# Fitting a minibinder to CbiX, side chain by side chain

A glutamate sits on a strand of the cobalamin biosynthesis protein CbiX from Pseudomonadota, carrying a negative charge just ahead of a tryptophan and two leucines. That strand, with a nearby helix and loop, is the target site for a 94-residue minibinder.

Target sequence: MDGLLLFAHGARDPLWARPFHAVEARVRAARPGLPMVLAYLEFMQPELETAAHQLAEQGCTRIHIVPMFLGTGGHVRRDIPPMLERLQSHYGTRIEWLLHPALGEQDRVLQAMTDASLAWLDASPAPQQEPS

Starting binder: REYRPFEEWFEEDFGGNLEAFARRLLRVARAYHRALGSERAARAAELLEEIRRRGDERRLRRLLRRADRKRRRQGRRWSVLFLLIFLGAEAARR

The binder's second helix lies against the strand, while its fifth helix and the preceding loop meet the target's helix. Each step alters the running best, initially the starting binder. All structures and binding outcomes here are computed, not measured.

## Step 1: R to G at position 24

The binder's R24, in helix 2, rests against target E96 and forms a salt bridge with it. True or false: the glycine variant is predicted to outperform the running best.

Prediction: False, it would underperform. No reliable binding pose emerges. Glycine removes the charge pairing and tends to loosen helices, and either could explain the loss.

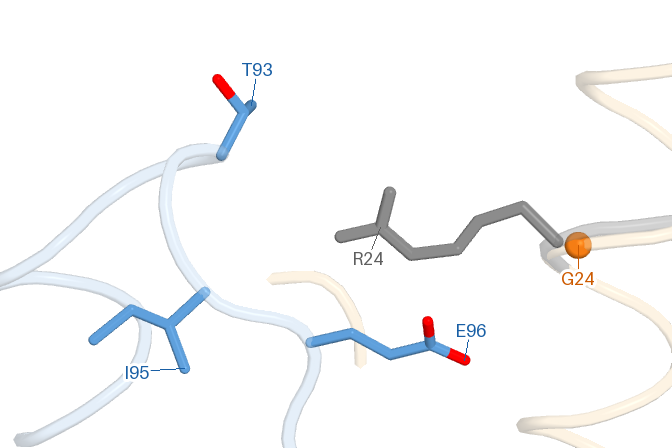
R to G at position 24, overlaid on the earlier pose, with the old side chain gray, the new residue orange and target T93, I95 and E96 blue. Only one of the repeated predictions is pictured each time, with dashes for its possible hydrogen bonds; only those that persist from model to model count as bonds in the text.

## Step 2: Y to I at position 32

Further along helix 2, Y32 leans on target L84. Will isoleucine let the binder engage the target more strongly in the model?

Prediction: No, less strongly. The binder cannot be placed with confidence. Isoleucine is hydrophobic too, but probably lacks the reach of the aromatic ring.

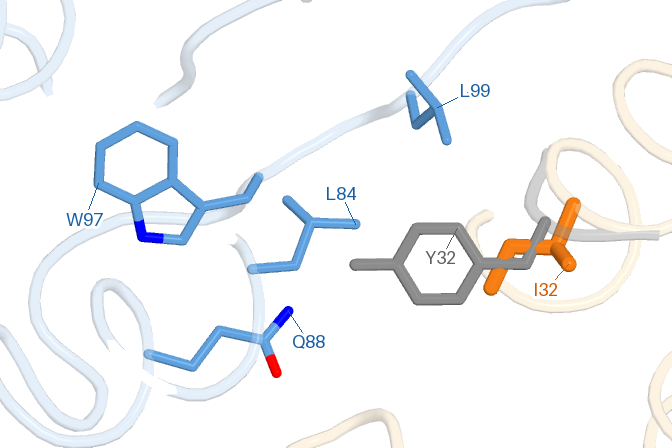
Y to I at position 32, overlaid on the earlier pose, with target L84, Q88, W97 and L99.

## Step 3: R to T at position 1, L to Y at position 36

The binder's R1 only grazes target S89 and Y91. Its L36, in helix 2, touches target L99 and shares a backbone hydrogen bond with target R77. True or false: these changes strengthen predicted binding.

Prediction: False; binding gets weaker. The pose is uncertain. Tyrosine may be too bulky for the leucine's place, though the two changes cannot be judged separately.

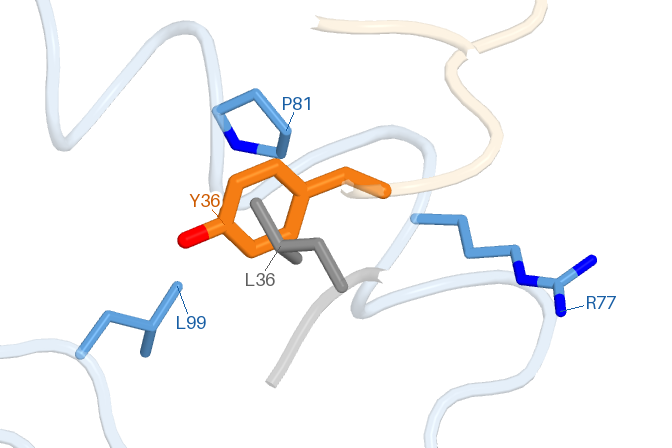
L to Y at position 36, with target R77, P81 and L99.

## Step 4: L to W at position 36

Here the binder's L36, the neighbor of target L99 and R77, changes alone. True or false: the tryptophan variant is expected to bind better than the running best.

Prediction: False, it would do worse. No convincing complex forms. Both aromatic replacements appear in poorer variants, which suggests limited room here.

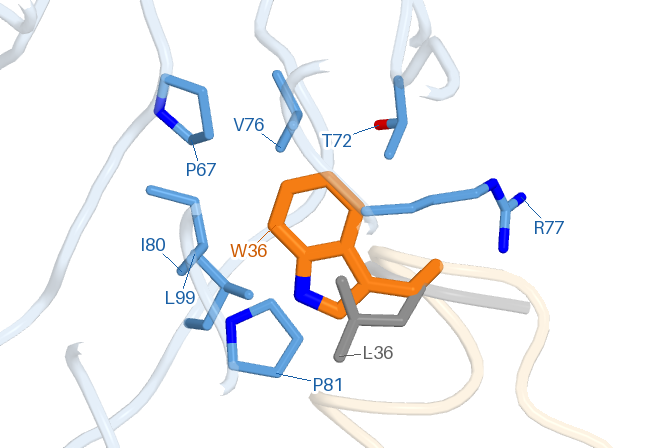
L to W at position 36, overlaid on the earlier pose, with target residues including V76, R77, P81 and L99.

## Step 5: A to S at position 31, R to P at position 77

In helix 2, A31 makes scant contact with target L98 and L99. The binder's R77, in the loop before helix 5, touches and hydrogen bonds to target S89. Will this pair give stronger modelled binding?

Prediction: Yes, stronger, and both changes join the running best. The binder's S31 hydrogen bonds to the backbone of target L99. Its P77 only brushes target E85 and S89, but neighboring W78 gains a backbone-to-backbone hydrogen bond with that serine. A small hydroxyl may suit the strand, and proline may steady the loop; neither can claim the credit alone.

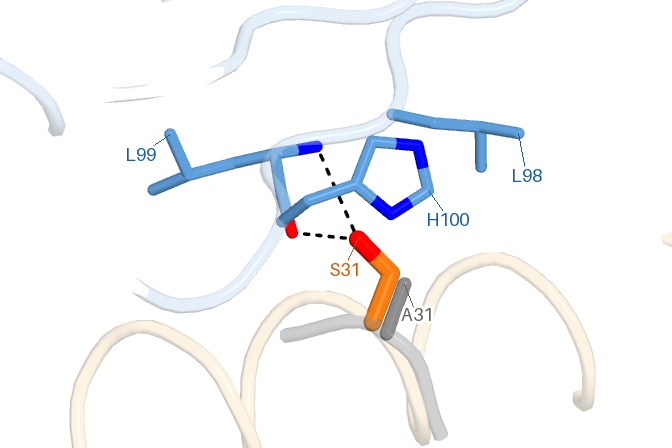
A to S at position 31, with target L98, L99 and H100.

## Step 6: S to R at position 31, P to Q at position 77

The binder's S31 now bonds to the backbone of target L99, while P77 skims target E85 and S89. True or false: arginine and glutamine strengthen predicted binding.

Prediction: False; binding gets much weaker. There is no dependable pose. Arginine may not fit where serine does, and glutamine gives up proline's rigidity, so either could be responsible.

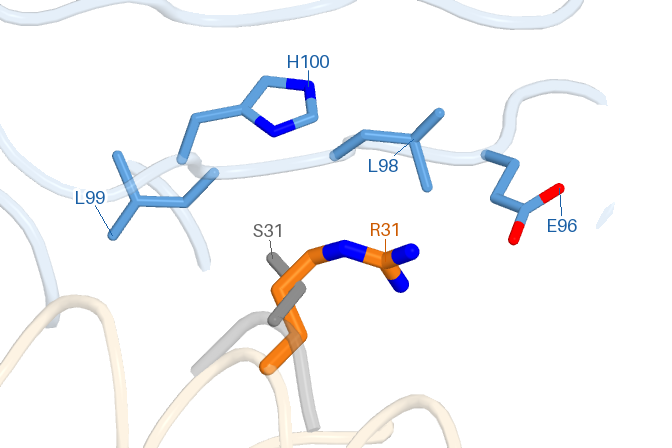
S to R at position 31, with target E96, L98, L99 and H100.

## Step 7: R to K at position 27

From helix 2, R27 forms a salt bridge with target E96 and lies against target L98, close to the like charge of target R62. True or false: the lysine variant is predicted to beat the running best.

Prediction: False, it would fall far behind. The binder's placement becomes unreliable. Positive charge alone seems insufficient, perhaps because lysine lacks arginine's reach and its flat, hydrogen-bonding tip.

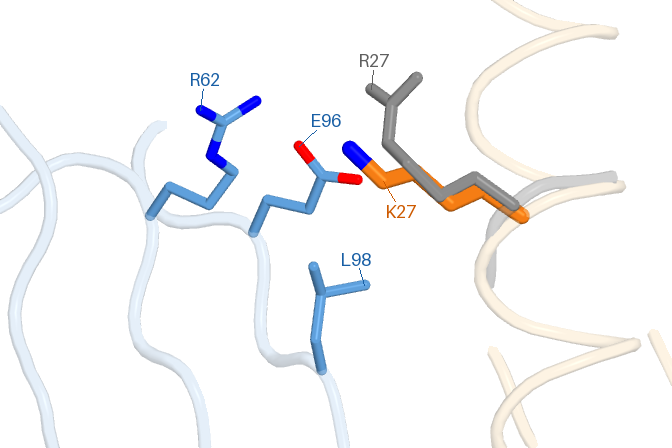
R to K at position 27, with target R62, E96 and L98.

## Step 8: V to Q at position 28

Next door in helix 2, V28 presses against target E96. Will glutamine let the binder engage more strongly in the model?

Prediction: Yes, more strongly, so the change is carried forward. The binder's Q28 still touches target E96, while its R27 loses contact with target L98. These contacts do not explain the gain, though glutamine generally suits both helices and polar surroundings better than valine.

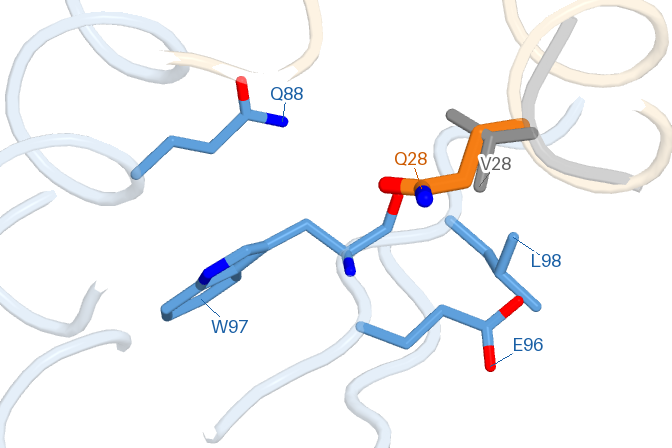
V to Q at position 28, with target Q88, E96, W97 and L98.

## Step 9: W to P at position 78

The binder's loop residue W78 covers target Q88, G92 and T93, and its backbone bonds to that of target S89. True or false: proline strengthens predicted binding.

Prediction: True, binding improves greatly, and this becomes the running best. P78 itself hardly reaches target Q88 and S89, but the interface shifts. Binder D13 and F14 settle against target T93, and binder Q28 hydrogen bonds to the backbone of target W97. Binder R4 and A35 lose hydrogen bonds to target T93 and T72, respectively, and binder S79 leaves target Q88. Removing the large ring and stiffening the loop plausibly lets other parts seat better.

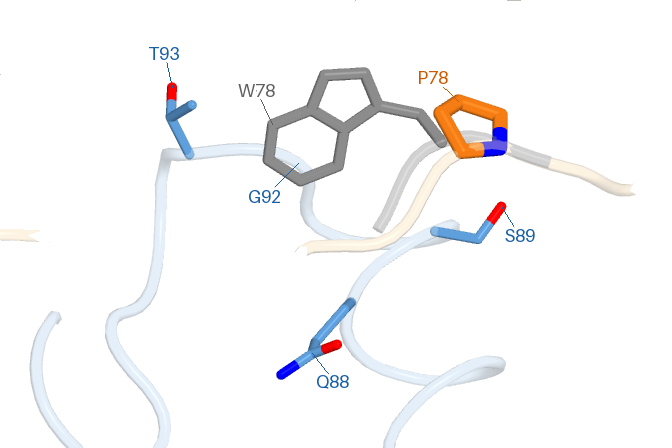
W to P at position 78, with target Q88, S89, G92 and T93.

## Step 10: R to Y at position 24, A to H at position 35

The binder's R24 pairs with target E96 and bonds to the backbone of target T93. Its A35, also in helix 2, nestles against target L99, H100 and P101. True or false: this double variant is expected to outperform the running best.

Prediction: False, it would underperform badly. No trustworthy pose results. The lost salt bridge, crowding by histidine or both could be the cause.

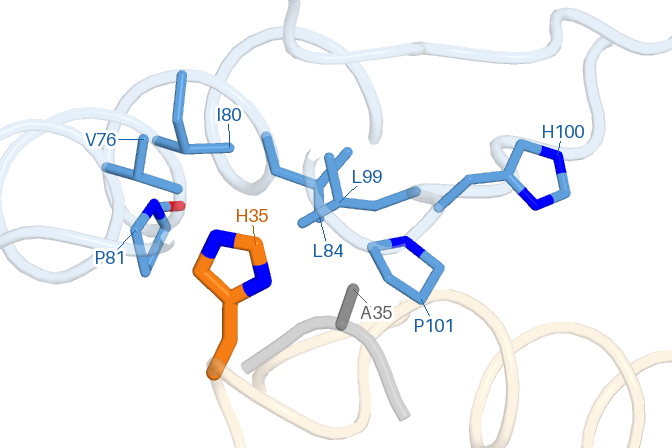
A to H at position 35, overlaid on the earlier pose, with target residues including L99, H100 and P101.

## Step 11: Q to R at position 28

The binder's Q28 touches target E96 and hydrogen bonds to the backbone of target W97. Will arginine give a stronger predicted hold?

Prediction: No, a far weaker one. The complex is left uncertain. Despite the nearby negative charge, arginine may be too long for this spot, and it cannot accept a hydrogen bond as glutamine's amide can.

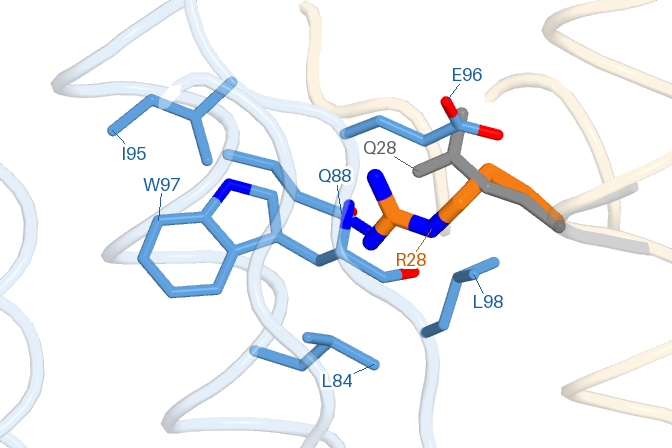
Q to R at position 28, overlaid on the earlier pose, with target residues including Q88, E96 and W97.

## Step 12: R to P at position 1

At the tip of the binder's chain, R1 has no lasting contact with the target. True or false: proline strengthens modelled binding.

Prediction: False; binding is essentially unchanged. Proline finds no steady partner either, as expected for a position outside the interface. The running best keeps its arginine.

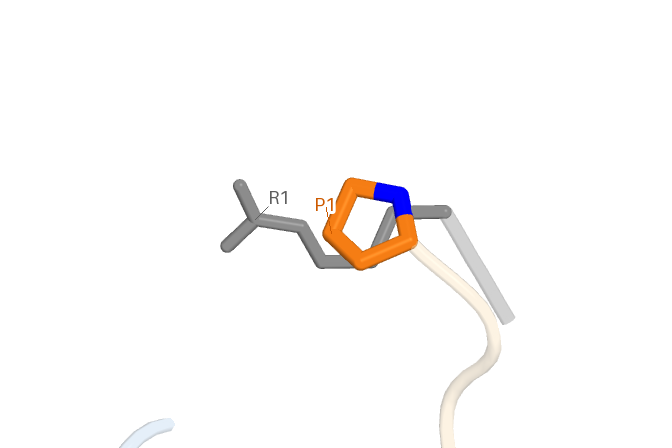
R to P at position 1, with no target residue near enough to draw.

## Step 13: L to H at position 81

The binder's L81, in helix 5, sits against target P81 and E85 and makes a backbone hydrogen bond with target Q88. True or false: the histidine variant is predicted to surpass the running best.

Prediction: False, it would fall short. Histidine keeps the other contacts but loses target P81. Binder R71 and S79 gain polar links to target E85, and binder R24 bonds to the backbone of target I95. However, binder Q28, S31 and Y32 lose contacts with target E96, L98 and W97, respectively. The new polar links apparently cannot replace leucine's nonpolar fit and the close seating of helix 2.

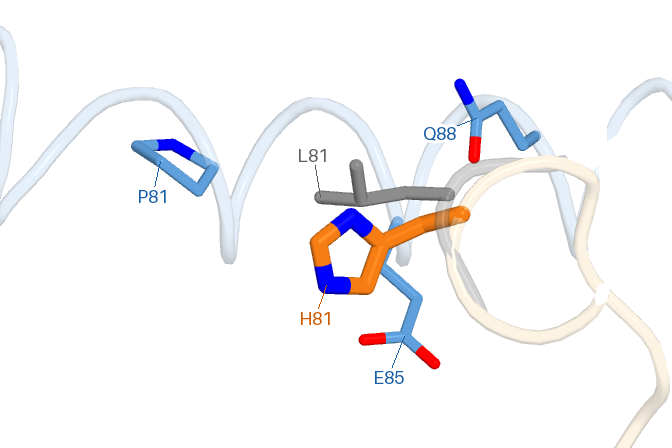
L to H at binder position 81, with target P81, E85 and Q88.

## Step 14: A to L at position 35

The binder's A35 tucks against target L99, H100 and P101. Will leucine let it engage more strongly in the model?

Prediction: No, far less strongly. No credible pose is found. Alanine probably fills the available space already, so a larger side chain would push the helix away.

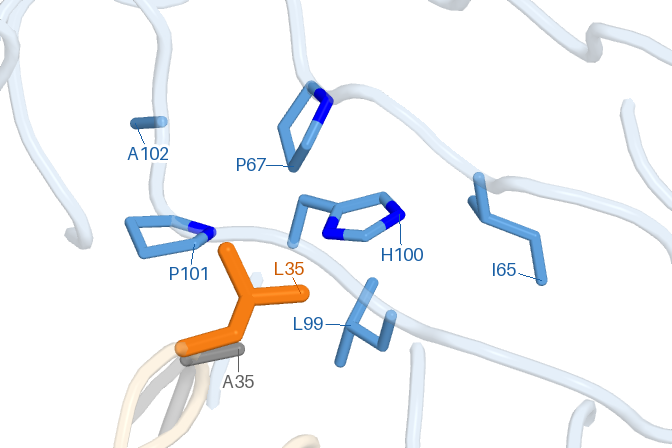
A to L at position 35, overlaid on the earlier pose, with target residues including P67, L99, H100 and P101.

## Step 15: R to L at position 24

The binder's R24 reaches both target E96 and the backbone of target T93. True or false: leucine strengthens predicted binding.

Prediction: False; binding gets weaker. Leucine scarcely meets either partner. Binder R27 now leans on target E96, while binder D13 stops resting on target T93. Since leucine suits helices well, the likely cost is the loss of arginine's charge and reach.

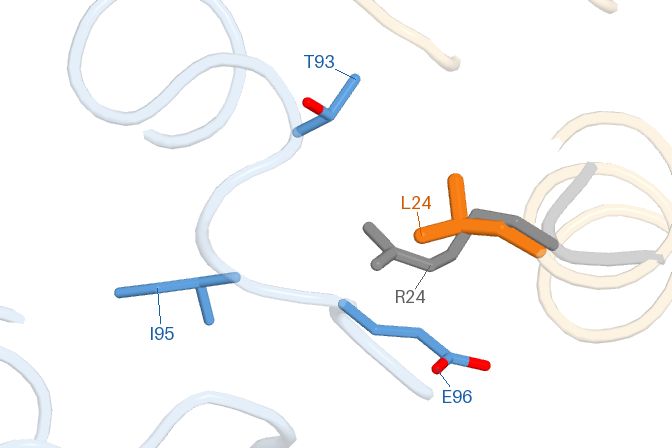
R to L at position 24, with target T93, I95 and E96.

## Step 16: A to N at position 35, L to Y at position 36

Both binder residues touch target L99, and A35 also meets target H100 and P101. True or false: this variant is expected to outdo the running best.

Prediction: False, it would do much worse. Its position on the target is unresolved. Both side chains grow, so crowding is plausible, though their shares of the loss are unknown.

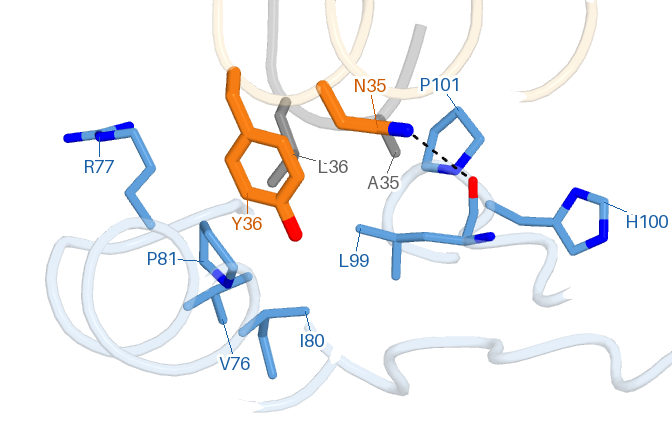
A to N at position 35 and L to Y at position 36, with target residues including R77, L99, H100 and P101.

## Step 17: R to Y at position 27

The binder's R27 keeps its salt bridge to target E96 while sitting near the positive target R62. Will tyrosine bring stronger predicted binding?

Prediction: No, much weaker. No firm pose emerges. Together with the lysine result, this suggests that arginine's particular fit to the glutamate outweighs any repulsion nearby.

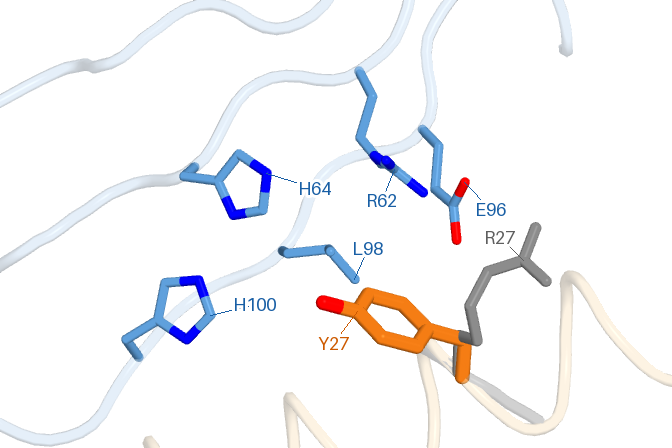
R to Y at position 27, overlaid on the earlier pose, with target residues including R62, E96 and L98.

## Step 18: Q to V at position 28, S to Y at position 31

Binder Q28 and S31 touch target E96 and L98, and bond to the target backbone at W97 and L99. True or false: valine and tyrosine strengthen modelled binding.

Prediction: False; binding weakens sharply. The binder cannot be reliably positioned. Valine's side chain makes no hydrogen bonds, and tyrosine holds its hydroxyl much farther out than serine, so both links to the strand may fail.

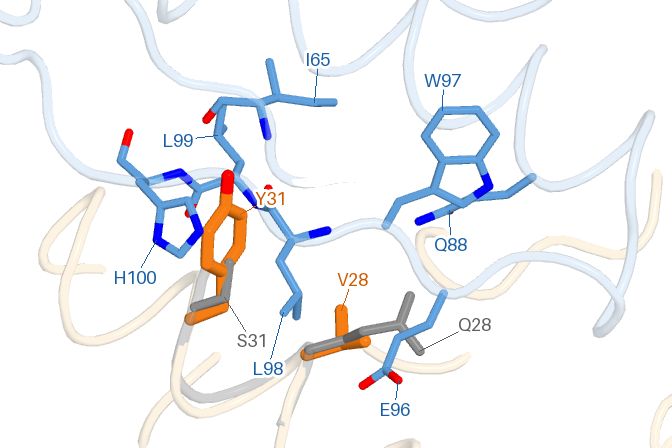
Q to V at position 28 and S to Y at position 31, overlaid on the earlier pose, with target residues including E96, W97, L98 and L99.

## Step 19: A to T at position 35

The binder's A35 offers only a methyl side chain to target L99, H100 and P101. True or false: the threonine variant is predicted to outperform the running best.

Prediction: False, it would trail by a wide margin. Threonine makes only glancing contact with target P67, T72, R77, H100 and P101. Binder D13 and S31 also stop resting on target T93 and L98. Even this small, branched side chain seems enough to unseat the helix.

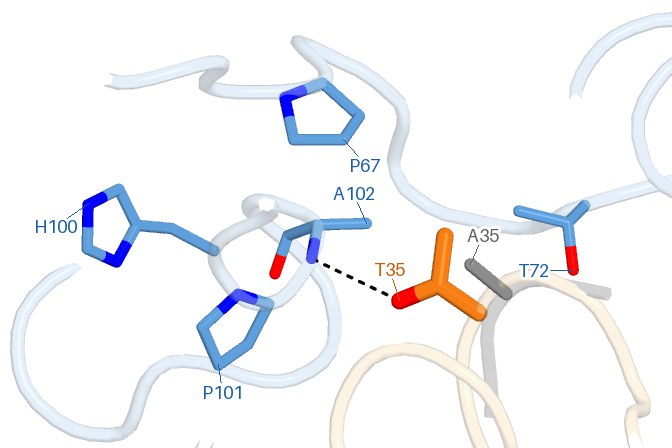
A to T at position 35, with the old binder overlaid on the new pose beside target P67, T72, H100, P101 and A102.

## What this target wants from a binder

The best design overall carries V to Q at position 28, A to S at position 31, R to P at position 77 and W to P at position 78. It is predicted to bind far better than the start, with a confidently modelled interface.

Final binder: REYRPFEEWFEEDFGGNLEAFARRLLRQARSYHRALGSERAARAAELLEEIRRRGDERRLRRLLRRADRKRRRQGRPPSVLFLLIFLGAEAARR

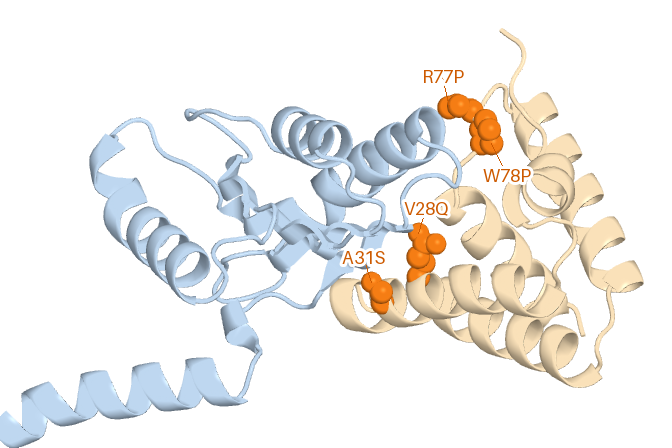
The whole final complex, with the target pale blue, the binder pale orange and side chains that differ from the start as orange spheres.

The predictions favor a helix 2 that fits closely along the target's strand. That means arginines at binder positions 24 and 27 to pair with target E96, and glutamine at 28 and serine at 31 to hydrogen bond to the strand's backbone. They also favor tyrosine at 32 against target L84, a small alanine at 35, and leucine at 36 against target L99.

Beside the target's helix, the favored binder has leucine at 81 and prolines at 77 and 78, although only the proline at 78 shows a benefit on its own. Binder W9, D13 and F14 gather around target T93, but their preferences are untested.

The predictions argue against replacing either arginine, even with lysine at 27, and against arginine at 28, isoleucine at 32 or histidine at 81. Variants with extra bulk at 31 or 36 also fare poorly, and at 35 every replacement tried for alanine comes with a large predicted loss.